Q: What is the target, and what does its surface offer a binder? Its sequence is MTQQDVVDCFEYRDGYLYWKGVSHPNKQYLLNKPAGSIHKTGYRHITWQGKPQKAHRLIFMLHHGYMPQEVDHINGDRADNRIENLRAANRSENQCNRGALANNTSGYPNVSWHKKSKAWLVRVMKDGKTKVSIYVKDLELAGLVALEARSLYHGKFAQLEGA
The starting binder, a minibinder of 72 residues, is MKKVERNLKKFKKMLEKARKKMGPPIVLIFERLFKRAEKLKRNPRLFLKLAEQMLDQMKKELEKFKRKRRRR

A: It is an HNH nuclease domain-containing protein, and the sequence may be one domain of a longer chain. HNH nucleases are enzymes that cut DNA. The site considered here combines three surfaces of the target. Its helices present the acidic residues E84 and E148 close to oily ones such as L144, V145 and L152. Its strands add I134, Y135 and V136, and its loops add D14, I74, D80, R82, K137 and D138. The starting binder has no modelled position on this surface that can be trusted. Structures and verdicts alike are computed: whether a variant is said to bind better or worse rests on how its interface looks in a predicted structure, not on a measurement.

Q: Start with R45->A in the binder's third helix. Will the target be bound less tightly after this replacement?

A: No, about equally tightly, by prediction. The replacement removes a long, positively charged side chain and leaves a small methyl group. Neither the starting binder nor the variant settles into a reliable position, so no contact can explain the tie. The starting binder remains the incumbent.

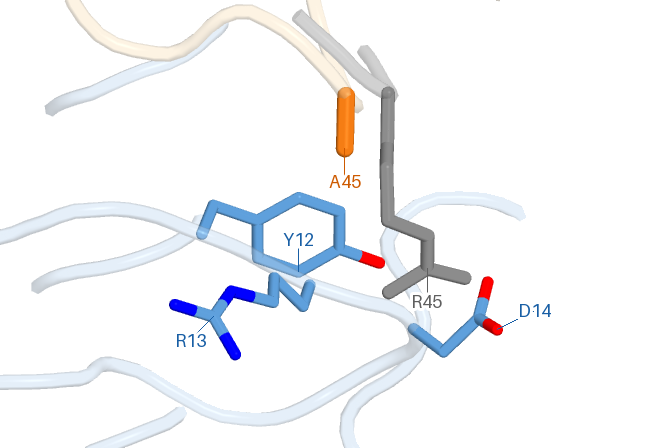
R45->A in close-up, with the old side chain in gray, the new one in orange and the target's Y12, R13 and D14 in blue. Dashes in these pictures mark polar contacts in a single prediction; the text follows the consensus of the predictions, so the two can differ.

Q: Characterise the effect of R42->S on binding to the target. This residue is in the loop between the binder's second and third helices.

A: Neutral: predicted binding is essentially unaltered. A charged side chain gives way to a small polar one, and S42 makes no lasting contact with the target. The position of R42 in the incumbent is itself uncertain, so there is no sound before-and-after comparison. The incumbent stays.

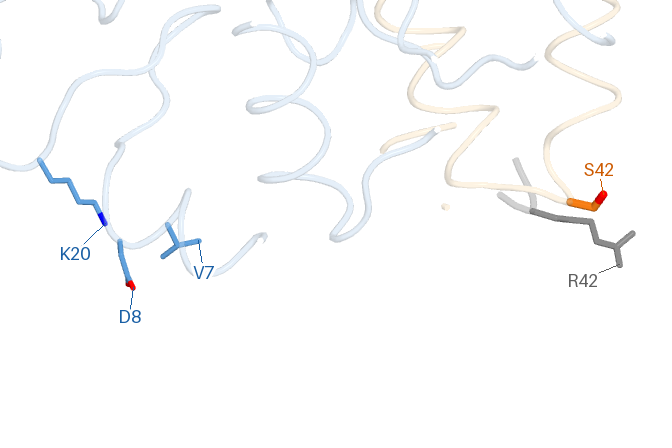
R42->S in close-up, with the target's V7, D8 and K20.

Q: Take P44->I and K49->N together, both in the third helix. Is the pair likely to strengthen binding?

A: No, it probably weakens it. Neither I44 nor N49 has a dependable place against the target, and the residues they replace had none either. The contacts therefore give no reason for the decline, and the two replacements cannot be judged separately. The incumbent is still the starting binder.

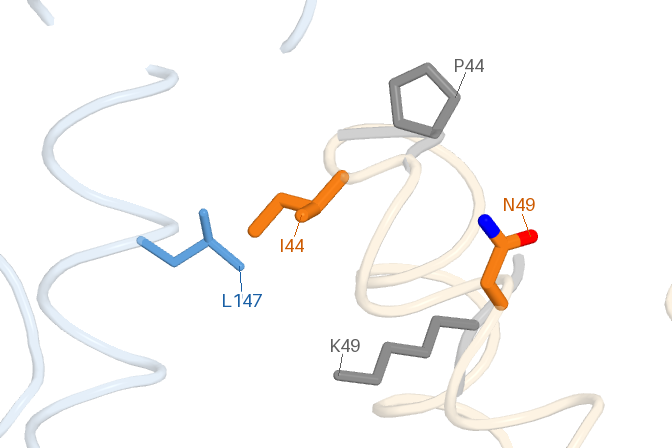
P44->I and K49->N in close-up, with the target's L147.

Q: Now K49->H with E61->L, again in the third helix. Does this pair reduce how well the binder holds onto the target?

A: No, the hold is predicted to become firmer. The binder now has a usable modelled position, in which H49 rests against the target's D138 and L61 against its I134. Leucine is plausibly better suited than charged glutamate to an oily isoleucine, though the pair was tried together and the credit cannot be divided. This variant becomes the incumbent, carrying H49 and L61.

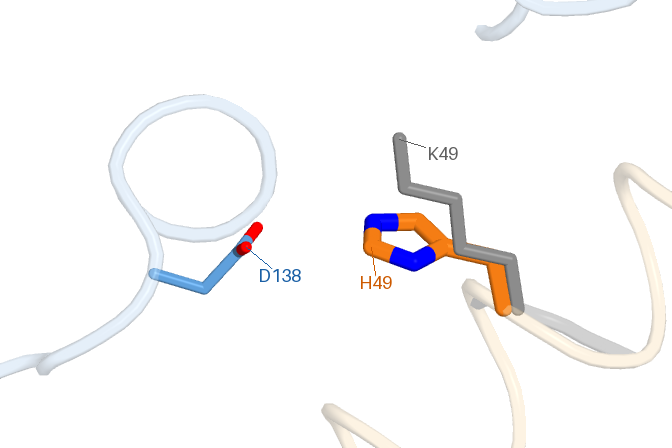
K49->H in close-up, with the target's D138.

Q: Is K60->Y, one residue before L61, likely to be harmful to binding?

A: No, likely beneficial: the model predicts better binding. In the incumbent, K60 only grazes the target's K137, a residue of the same charge. Y60 lies against both Y135 and K137 of the target, and the binder's nearby Q57 gains a hydrogen bond to the backbone of K137. The likely reason is that an aromatic ring offers more surface here without repelling a lysine. Y60 is carried forward in the new incumbent.

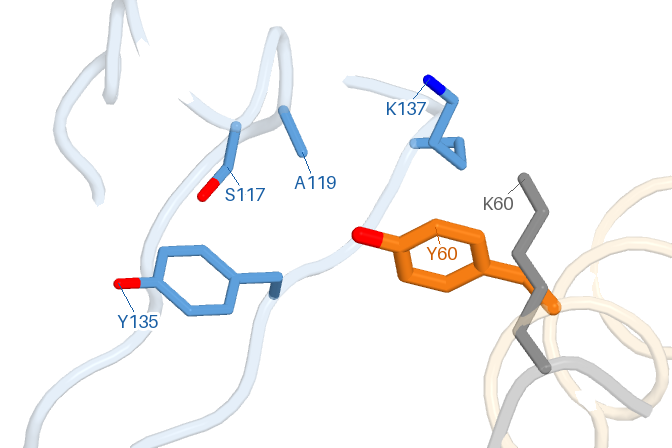
K60->Y in close-up, with the target's S117, A119, Y135 and K137.

Q: Explain what Q53->L and Q57->N, made together in the third helix, do to the binding of the binder.

A: They leave predicted binding about unchanged. Q53 touches the target's D138, and L53 adds L141. N57 keeps everything Q57 had: hydrogen bonds to the backbone of the target's Y135 and K137, and contact with V136 and L141. Elsewhere, H49 gains a hydrogen bond to the target's E140, while the binder's P25 and F30 lose contacts with Y153, I134 and V145. Gains and losses may roughly cancel. The incumbent keeps Q53 and Q57.

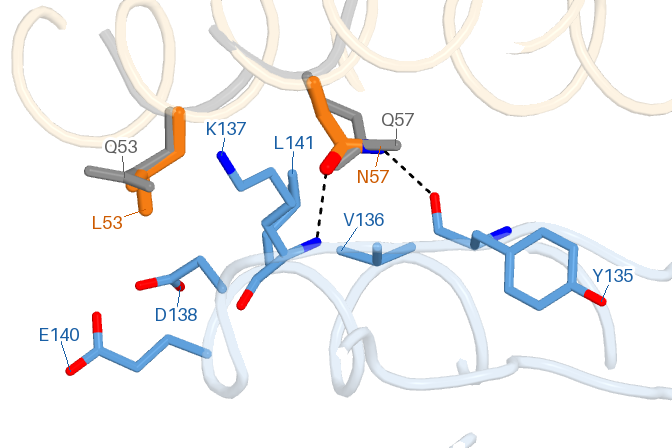
Q53->L and Q57->N in close-up, with the target's Y135, V136, K137, D138, E140 and L141.

Q: Consider R36->K in the second helix with L46->Q in the third. Will the target be bound less tightly after these replacements?

A: Yes, less tightly, according to the prediction. R36 forms salt bridges with both E84 and E148 of the target; K36 keeps only the one with E148. L46 nestles against the target's I74, E84 and N85, whereas Q46 merely grazes N75 and N85. Lost charge pairing and lost contact could each contribute, but the pair does not show which matters more. The incumbent is unchanged.

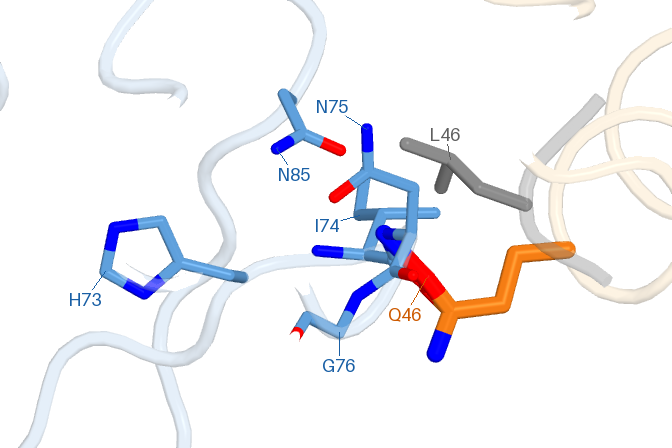
L46->Q in close-up, with the target's H73, I74, N75, G76 and N85.

Q: Characterise the effect of L46->I, M54->Y and Q57->N, all in the third helix, on binding to the target.

A: Unfavourable: predicted binding suffers. The local contacts hardly show why. I46 touches the same target residues as L46, and Y54 meets L141 more fully than M54 does. N57 retains its backbone hydrogen bonds and its contact with V136 but loses L141, and the binder's F30 loses V145. None of the three replacements can be singled out. The incumbent stays.

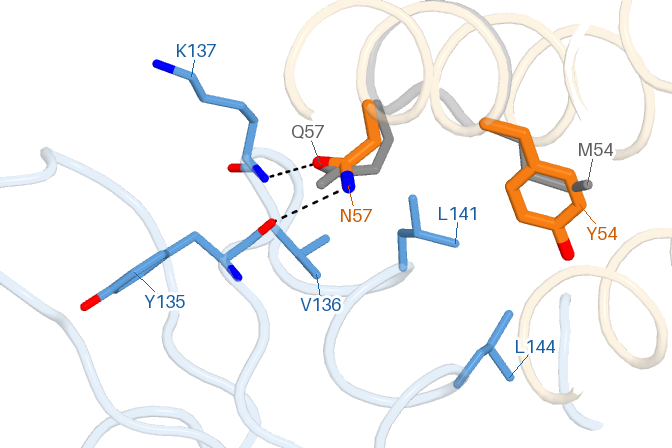
M54->Y and Q57->N in close-up, with the target's Y135, V136, K137, L141 and L144.

Q: R42->S can be tried again, now that the binder has a modelled position. Is it likely to strengthen binding?

A: No, it is probably neutral. R42 has no lasting contact with the target in the incumbent, and S42 just brushes R82. The binder's F30 and L33 both lose contact with the target's V145, yet the predicted standing barely moves. A loop side chain that contributes little can plausibly be exchanged at little cost. The incumbent keeps R42.

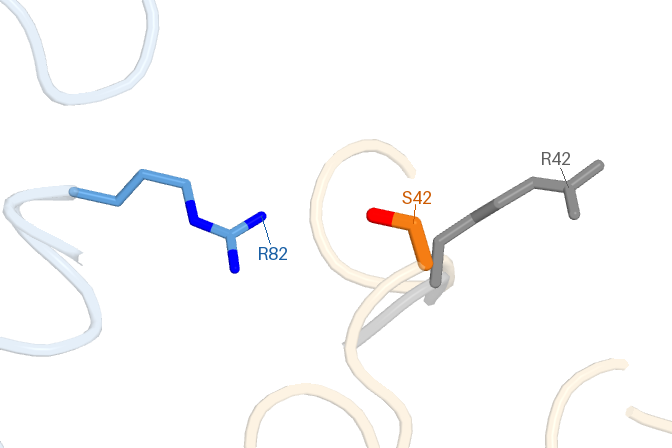
R42->S in close-up, with the target's R82.

Q: Does K3->A, near the start of the first helix, reduce how well the binder holds onto the target?

A: No, the predicted hold is about the same. Neither K3 nor A3 makes a steady contact with the target, which probably explains why losing the charge matters so little. F30 again loses its contact with the target's V145. The incumbent keeps K3.

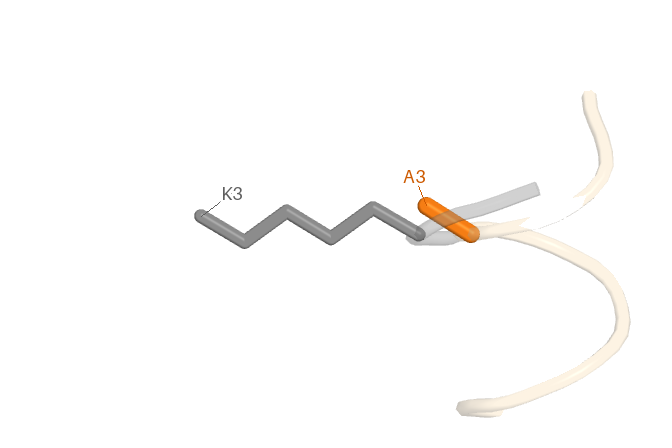
K3->A in close-up, with no target residue near enough to be drawn.

Q: Is M54->V, in the third helix, likely to be harmful to binding?

A: No, likely neutral. M54 and V54 both touch the target's L141 only lightly, so one oily side chain replaces another where little depends on it. The binder's F30 loses V145 and its L61 loses I134, but the prediction shows no clear penalty. The incumbent keeps M54.

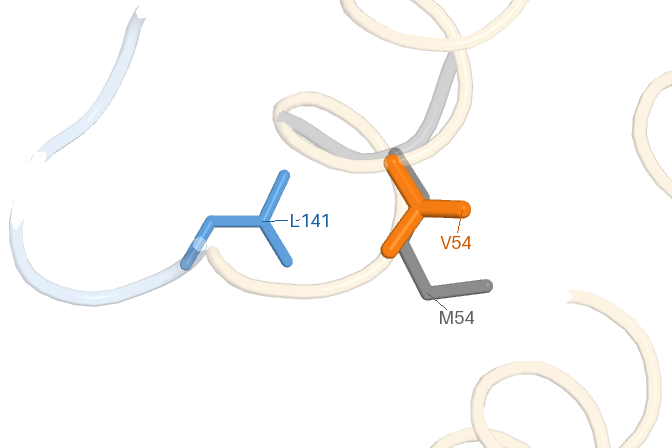
M54->V in close-up, with the target's L141.

Q: Explain what Q53->L does to the binding of the binder when it is made alone.

A: It leaves predicted binding about unchanged. As in the earlier pair, L53 keeps contact with the target's D138 and adds L141, and H49 gains a hydrogen bond to E140. F30 loses V145. The extra oily contact may be too small to count, or offset by that loss. The incumbent keeps Q53.

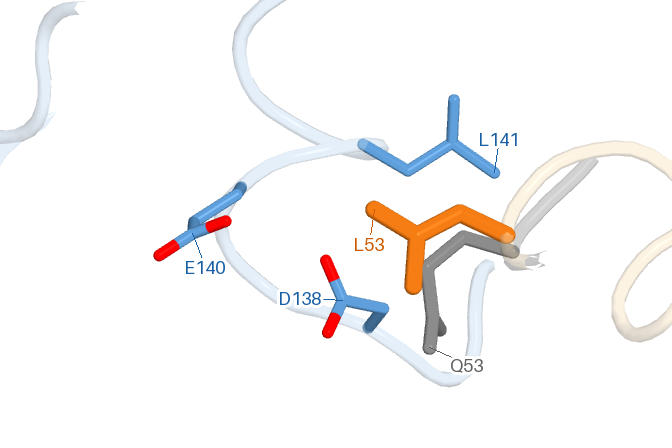
Q53->L in close-up, with the target's D138, E140 and L141.

Q: Will the target be bound less tightly after L33->Y in the second helix?

A: Yes, far less tightly, by prediction. In the incumbent, L33 sits against the target's L144, V145 and E148. With Y33, the model no longer gives the binder a trustworthy position at all. Tyrosine is larger than leucine and carries a polar hydroxyl, so it probably fits this largely oily spot poorly. The incumbent keeps L33.

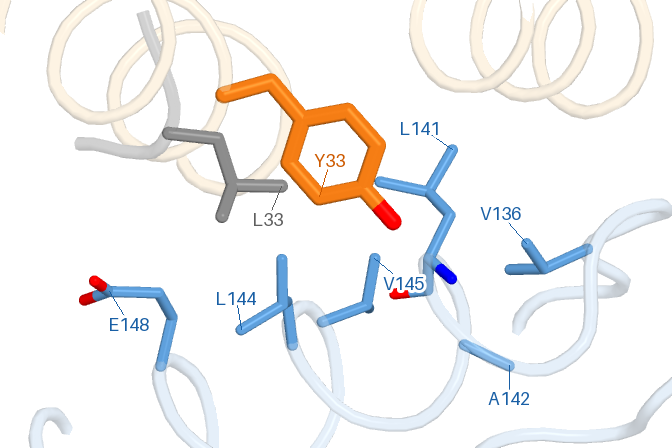
L33->Y in close-up, with the target's V136, L141, A142, L144, V145 and E148.

Q: Characterise the effect of Q57->Y on binding to the target.

A: Unfavourable: binding is predicted to weaken. Y57 leans on the target's I134 and Y135, but the hydrogen bonds from Q57 to the backbone of Y135 and K137 disappear, as do its contacts with V136 and L141. The binder's Y60 also loses K137. New contacts elsewhere, including M54 with L141, do not make up the difference. Losing the side-chain amide is the likely cost. The incumbent keeps Q57.

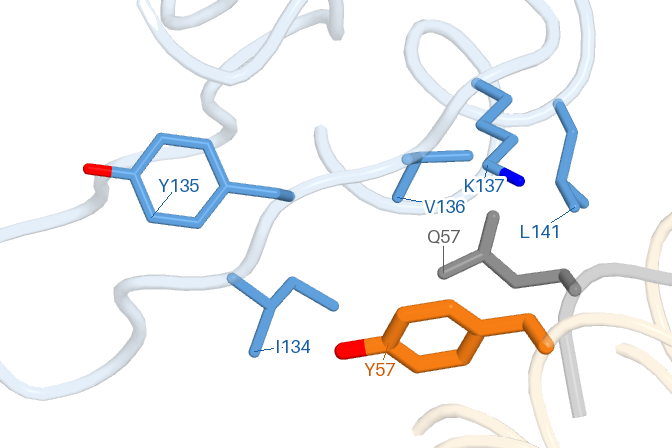
Q57->Y in close-up, with the target's I134, Y135, V136, K137 and L141.

Q: Take V4->Q in the first helix, N43->Q in the loop and Q57->N in the third helix. Are they likely to strengthen binding together?

A: Yes, likely: the prediction improves. The contacts do not say why. Q4, like V4, has no steady contact with the target. N43 gives up hydrogen bonds to N75 and D80, and Q43 lies against R82 instead. N57 preserves all the contacts of Q57, while F30 and L61 lose some of theirs. The gain belongs to the trio, not to any one member. The new incumbent carries Q4, Q43 and N57 along with H49, Y60 and L61.

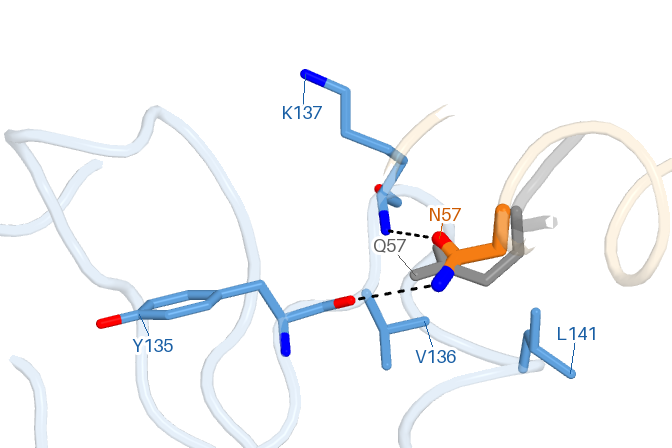
Q57->N in close-up, with the target's Y135, V136, K137 and L141.

Q: Does K39->P, in the second helix, reduce how well the binder holds onto the target?

A: Yes, the hold is predicted to be reduced. K39 forms a salt bridge with the target's D14, and P39 makes no steady contact. Losing a positive charge opposite an acid is the likely reason. Q43 also loses R82, while H49 gains I74 and Y60 gains A119. The incumbent keeps K39.

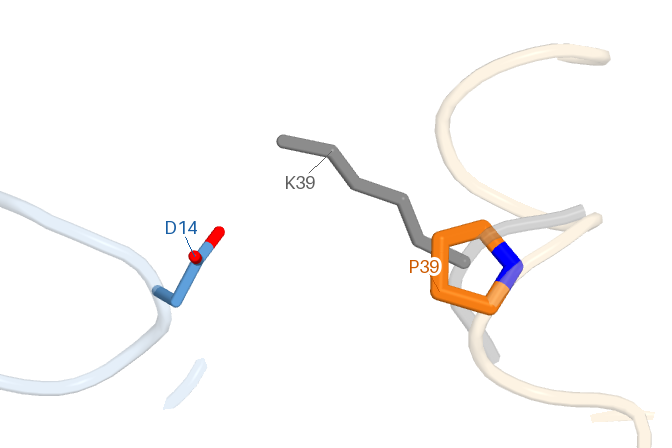
K39->P in close-up, with the target's D14.

Q: Which design is the overall best, then?

A: The variant with Q4, Q43 and N57 added to H49, Y60 and L61. It is predicted to bind far better than the starting binder, through a confidently modelled interface. Its sequence is MKKQERNLKKFKKMLEKARKKMGPPIVLIFERLFKRAEKLKRQPRLFLHLAEQMLDNMKYLLEKFKRKRRRR

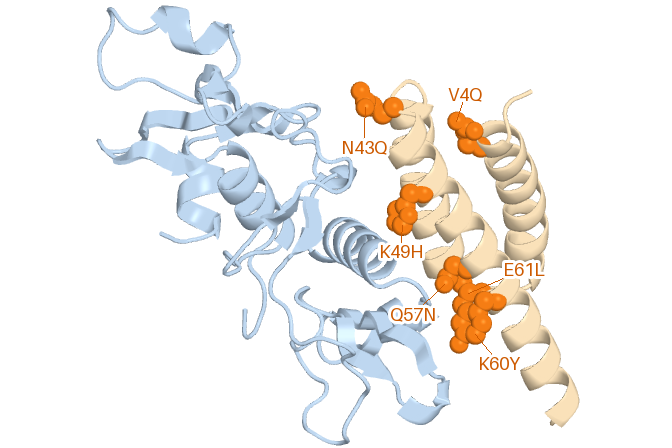
The whole final complex, with the target in pale blue, the binder in pale orange and the side chains that differ from the start as orange spheres.

Q: What does this target want from a binder?

A: The predictions favor an oily second helix with basic residues beside it. Leucine at 33 suits the target's L144 and V145, and tyrosine there is the costliest replacement seen. I26, I29 and L28 also make oily contacts, though no replacement tests them. Basic side chains at 36 and 39 answer the acids E84, E148 and D14; proline at 39 is best avoided, while the case for arginine over lysine at 36 is clouded by the change made alongside it.

On the third helix, position 57 wants a compact amide, glutamine or asparagine, that reaches the target's backbone, not a tyrosine. Position 60 favors tyrosine over lysine. Leucine at 46 looks sensible, but both of its replacements came in combinations. H49 and L61 helped as a pair, so their separate worth is unknown, as is that of Q43. Positions 3, 42 and 53 tolerated the changes tried, as did 54 with valine, so they offer room for adjustment more than a source of grip.